Designing a minibinder against translation initiation factor IF-1

The target is IF-1 from the Patescibacteria group, a small protein that helps the ribosome begin translation.

Target sequence: MSDQKQKEDGTIIDALPDTKFKVKLNDGREILAYLAGKMRINYIKVMIGDKVTLELSPDGTKGRIIFRK

The site spans strand residues Y34, K62 and R64, a short helical stretch carrying G37, K38, R40 and I41, and loop residues including D18 and Y43. A 92-residue minibinder meets it with its second and third helices.

Starting binder: SPSLERKMKIVAEIDEFFKAALETDDLDELADILDNIQDRADELSSEVARIINRQIDKIARASKSERPKYIKIGLELVPVVAEIVEEEEANQ

Predicted structure:
């Protein structure tokens, strides 16, 4: 069975405590997300207004930010 | 209870991921391990997810020489996570 993760684009709309973010996806959903390990290791930060790409959880309710555009 | 047993299995998996993080010199592998830890913590509760997110951030930002110290702190947090899970299940 394929385990390819669903990727979506969105915009950071809020920065929450403990390095979590609220992201508005291009399809209109608002989800909670955190930075992927690769971004953390490379000291990449995001802020409100940034356009990002996320990997979504299987149920689509959470995300991992993998890229800042 | 079956719910508690499942969650304690997840806690044990988090412990094993921290141990794997200590053994790798590969930053790509480390990044994947940290993502796995966060995913498992998210299945437990928002409080555990928050504690774990903070610790994996410290691991990821650490210099190569200091990284083992922060991973070992992650291992020391596993019993704390277990206790939180037990308390949350008792209050369900």
């Amino acid at each position: 069975m394929s385990d390819q993760k669903q990727k979506e684009d969105g915009t950071i709309i809020d920065a929450l405590p403990d390095t979590k973010f609220k992201v508005k996806l291009n399809d209109g959903r608002e989800i909670l997300a955190y930075l992927a390990g690769k971004m953390r290791i490379n000291y990449i930060k995001v802020m409100i207004g940034d356009k990002v790409t996320l990997e979504l959880s299987p149920d689509g309710t959470k995300g991992r930010i993998i890229f800042r555009k | 209870s079956p719910s508690l047993e499942r969650k304690m299995k997840i806690v044990a998996e988090i412990d094993e991921f921290f141990k794997a993080a200590l053994e790798t010199d590969d930053l790509d592998e480390l990044a994947d391990i940290l993502d796995n830890i966060q995913d498992r913590a998210d299945e437990l509760s928002s409080e555990v997810a928050r504690i774990i997110n903070r610790q994996i951030d410290k691991i990821a930002r650490a210099s190569k020489s200091e990284r083992p110290k922060y991973i070992k702190i992650g291992l020391e947090l596993v019993p704390v996570v277990a206790e939180i899970v037990e308390e949350e299940e008792a209050n369900q």

Nothing here is measured: all structures and binding effects are computational predictions. Each design makes one substitution in the incumbent, the best binder so far, and is compared with it.

Is predicted binding impaired by R61→Y? No, it's preserved. In helix 3, the binder's arginine makes a backbone hydrogen bond to target Y43 but lies near the similarly charged K45. Tyrosine gives up both the bond and the like-charge pairing and rests against target R40 and Y43, while binder D57 gains a hydrogen bond to target T19. These changes may cancel, and the starting design remains the incumbent.

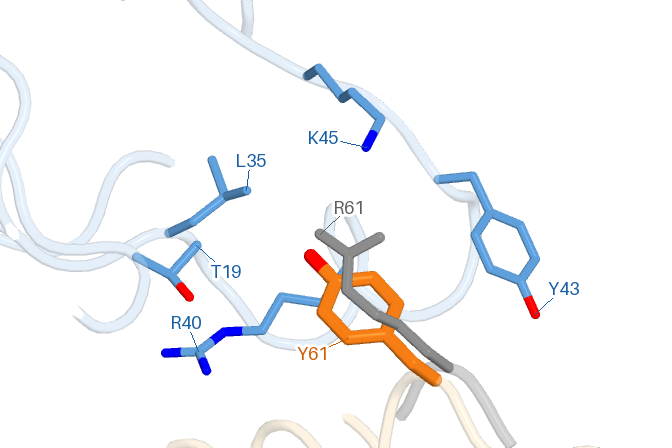
R61→Y near target R40, Y43 and K45, with the old side chain gray, the new one orange and target residues blue. Each close-up shows one of several predicted models, with close polar atoms joined by dashes; only those that persist from model to model count as bonds in the text.

Up, down, or flat: predicted binding after A31→F? Down, sharply. The binder's alanine in helix 2 nestles against target G37 and K38, and with phenylalanine no reliable complex emerges. Glycine lets a partner approach the backbone closely, which probably leaves no room for a ring. A31 stays.

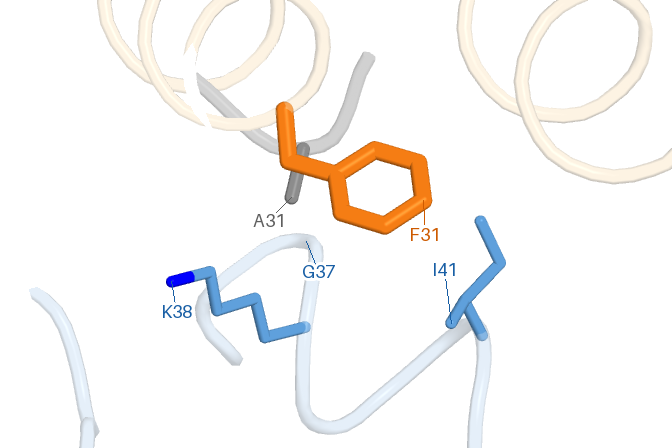
A31→F beside target G37, K38 and I41.

Answer with up, down, or flat: how does D28→N affect computed binding? Flat. Either side chain at this helix 2 position only grazes target K38, so the negative charge seems to contribute little. Binder R54 picks up contact with target D18, but the incumbent stands.

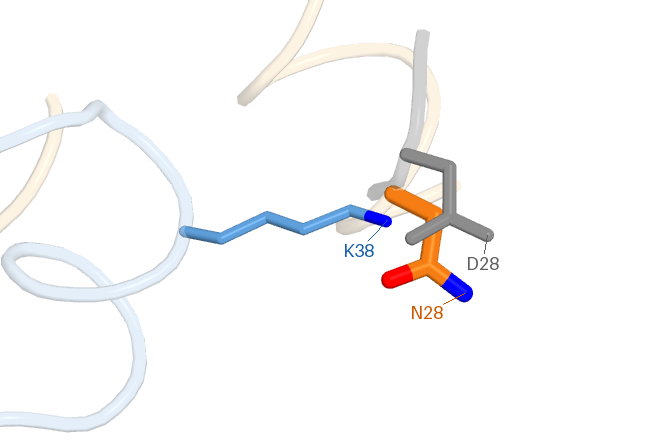
D28→N with target K38.

Is the A60→V variant predicted to be a stronger binder? No, it's weaker. In helix 3, the binder's alanine touches target R40, and valine reaches I41 too. Binder D35 gains a backbone hydrogen bond to target Y34, while binder L30 loses target I41 and binder R61 loses its bond to target Y43. The branched side chain may crowd this spot, and it is dropped.

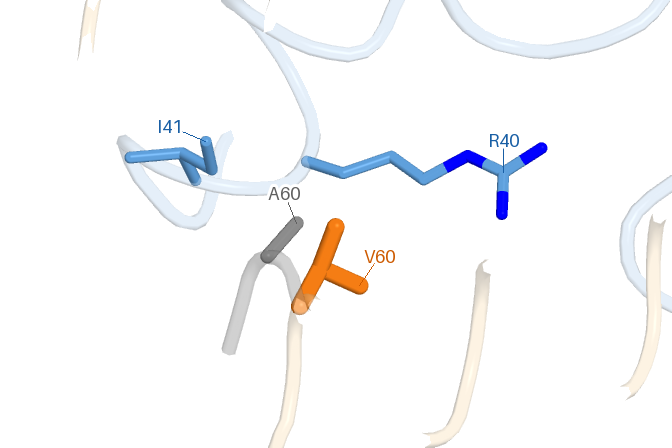
A60→V beside target R40 and I41.

Does D42→I weaken the modelled interaction? No, the interaction tightens. The binder's aspartate in helix 2 hydrogen-bonds to target Y34 and touches K62. Isoleucine sacrifices the bond and lies against both residues. An aromatic ring and a lysine's hydrocarbon stem plausibly suit a nonpolar partner better than a carboxylate, which is costly to strip of water. This design becomes the incumbent.

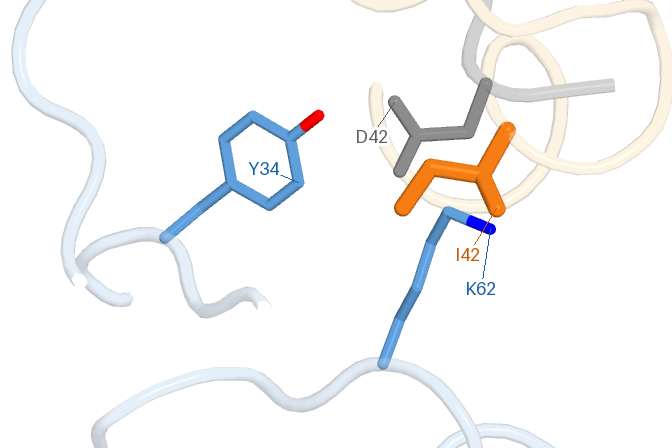
D42→I with target Y34 and K62.

Is predicted binding impaired by S46→D? Not at all; it's enhanced. The binder's serine in helix 3 has no lasting contact with the target, whereas aspartate forms a salt bridge with target K62. The gain likely comes from pairing the lysine's charged tip while binder I42 touches the same residue. D46 joins I42 in the incumbent.

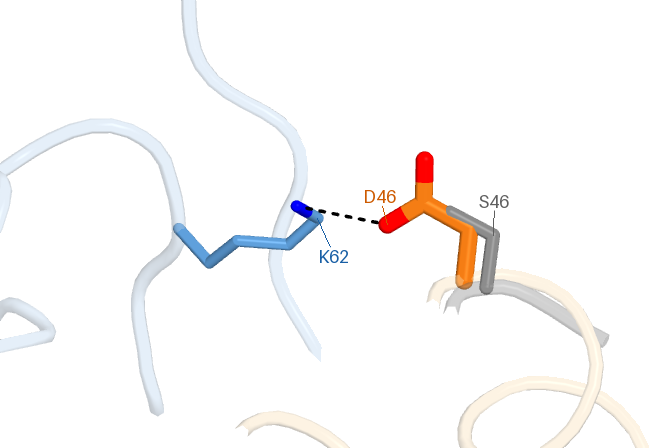
S46→D with target K62.

Up, down, or flat: computed binding after A31→R? Far down. The binder alanine's fit against target G37 and K38 gives way to a complex that cannot be modelled with confidence. Arginine could be repelled by this basic surface, but uncharged phenylalanine fares badly too, so bulk is the simpler inference. Alanine is retained.

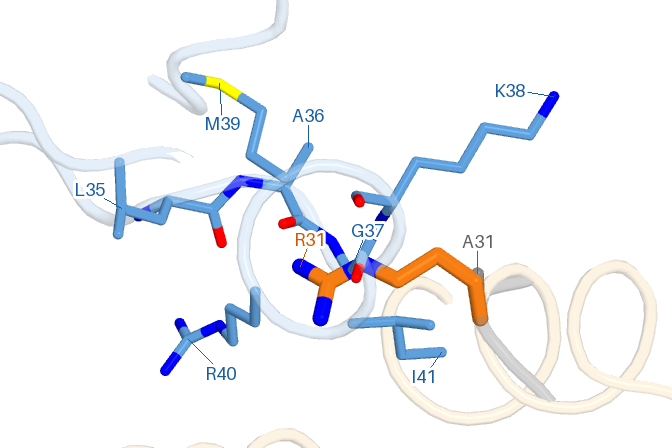
A31→R laid onto the incumbent's pose, with target residues L35 through I41.

Answer with up, down, or flat: how does Q38→F affect predicted binding? Down. The binder's glutamine in helix 2 lies against target Y34, and so does phenylalanine, so the contacts do not explain the loss. Perhaps a rigid ring fits less well than a flexible chain. The incumbent is unchanged.

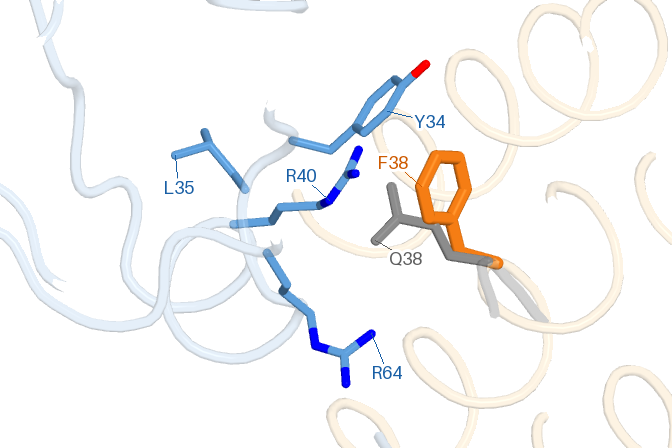
Q38→F among target Y34, L35, R40 and R64.

Is the Q38→Y variant expected to be a stronger binder? No, it's much weaker. Like glutamine, tyrosine touches target Y34, and binder D39 gains a hydrogen bond to that residue. However, binder I42 and N53 both lose contact with Y34, and N53 loses its backbone hydrogen bond to target R40. The larger ring appears to disturb its neighbors, and it is set aside.

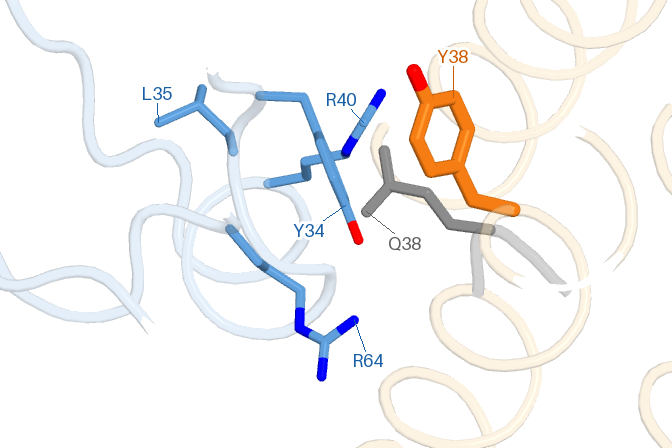
Q38→Y among target Y34, L35, R40 and R64.

Does A60→S weaken the predicted interaction? No, it is essentially unaffected. In the incumbent, alanine touches target R40 and I41; serine keeps only R40. Binder A31 gains contact with I41 as binder L30 loses it, and binder N53 and R61 lose backbone hydrogen bonds to target R40 and Y43, respectively. The L30 and R61 losses also occur with valine, so they alone cannot explain its penalty; size seems more important. A60 stays.

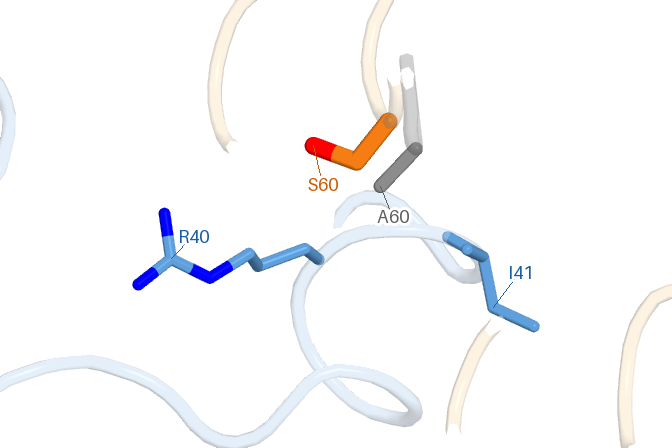
A60→S beside target R40 and I41.

Is modelled binding impaired by L30→I? No, it's preserved. Both side chains in binder helix 2 meet target I41, suggesting that either hydrophobic shape serves. Binder N53 loses its backbone hydrogen bond to target R40 at no evident cost. With nothing gained, the incumbent keeps leucine.

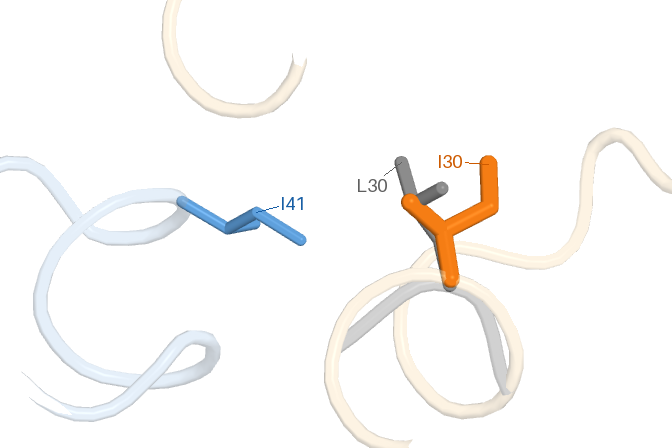
L30→I with target I41.

Up, down, or flat: predicted binding after Q38→P? Down, by a lot. The binder's glutamine rests on target Y34, but the proline variant yields no trustworthy bound structure. Proline cannot donate a backbone hydrogen bond and probably distorts helix 2, which carries much of the interface. It is not kept.

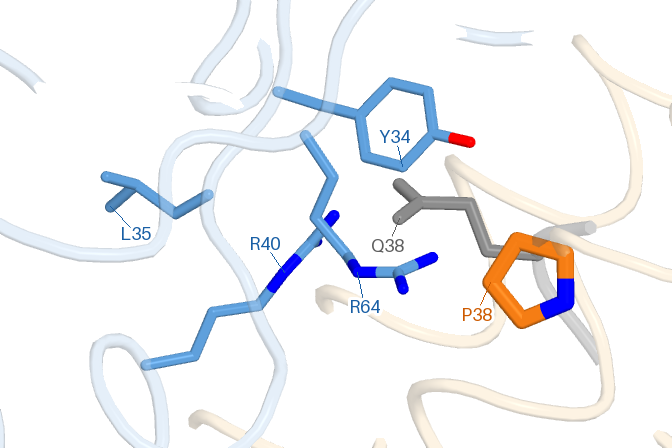
Q38→P with target Y34, L35, R40 and R64.

Answer with up, down, or flat: how does D35→N affect computed binding? Down, steeply. The binder's aspartate in helix 2 hydrogen-bonds to the backbone of target G37, touches target R64 and forms a salt bridge with it. Asparagine, nearly identical in shape, retains everything but the salt bridge, which points to the charge as crucial. D35 remains.

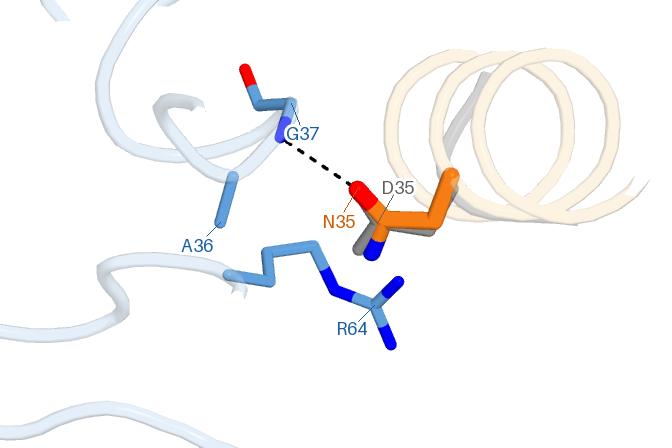
D35→N near target A36, G37 and R64.

Is the Q38→E variant predicted to be a stronger binder? No, it's weaker. Glutamate keeps the binder's contact with target Y34 and even adds a salt bridge to target R40, so the contacts alone don't account for the decline. Partly burying a charge may cost more than the bridge returns, especially as binder D57 already pairs with R40 in the starting design. The incumbent holds.

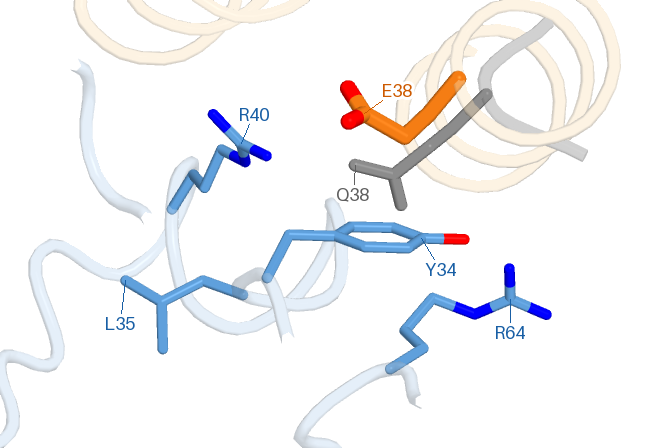
Q38→E among target Y34, L35, R40 and R64.

Does D35→E weaken the modelled interaction? Yes, severely. Where the binder's aspartate engages both the target's G37 backbone and R64, glutamate gives no dependable placement. The charge is the same, so the extra methylene presumably spoils the geometry. Together with the asparagine result, this suggests that both charge and length matter. Aspartate stays.

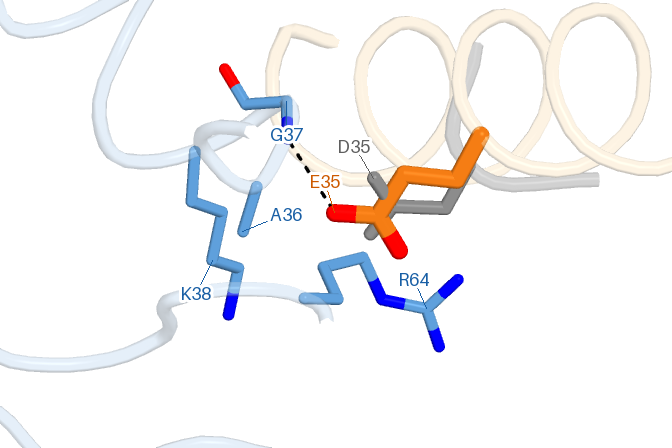
D35→E with target A36, G37, K38 and R64.

Is predicted binding impaired by Q38→M? Not at all; it's enhanced. Methionine lies against target Y34 just as the binder's glutamine does, so the reason must be inferred from chemistry. Unbranched, flexible and nonpolar, it may mold to the ring without the bulk of an aromatic, the charge of glutamate or the backbone strain of proline. It enters the incumbent.

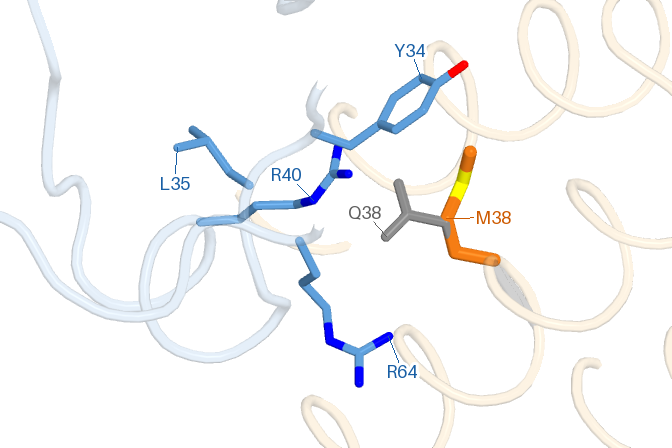
Q38→M among target Y34, L35, R40 and R64.

The best design overall carries Q38→M + D42→I + S46→D. It is predicted to bind far better than the starting design, with a confidently modelled interface.

Final binder: SPSLERKMKIVAEIDEFFKAALETDDLDELADILDNIMDRAIELSDEVARIINRQIDKIARASKSERPKYIKIGLELVPVVAEIVEEEEANQ

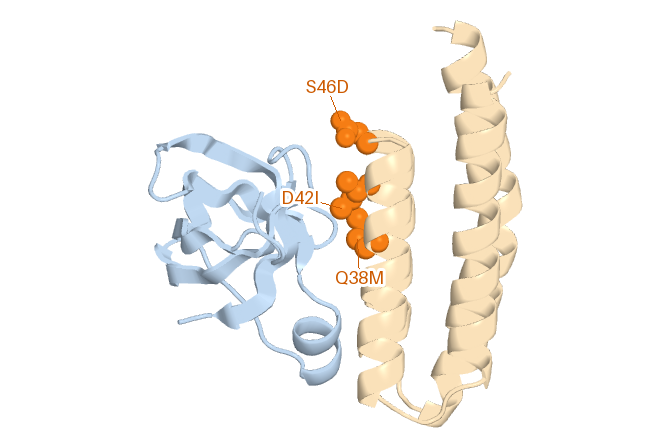
The whole final complex, with the target pale blue, the binder pale orange and side chains that differ from the start shown as orange spheres.

For this target, the predictions favor acidic partners for its basic strand residues: binder D35 at target R64 and the G37 backbone, and binder D46 at target K62. Around target Y34 they favor nonpolar, nonaromatic side chains, namely binder M38 and I42. They also favor small residues at close approaches, with alanine at binder position 31 and alanine or serine at 60. Leucine or isoleucine at binder position 30 suits target I41, and positions 28 and 61 tolerate the substitutions tried.

Binder L27 against target I41, D39 paired with target R64, and N53 and D57 at target R40 also contribute contacts, though their importance is untested. The predictions argue against bulk at binder position 31, valine at 60, a neutral or longer replacement for D35, and aromatics, proline or glutamate at 38, where even an added salt bridge comes with weaker computed binding.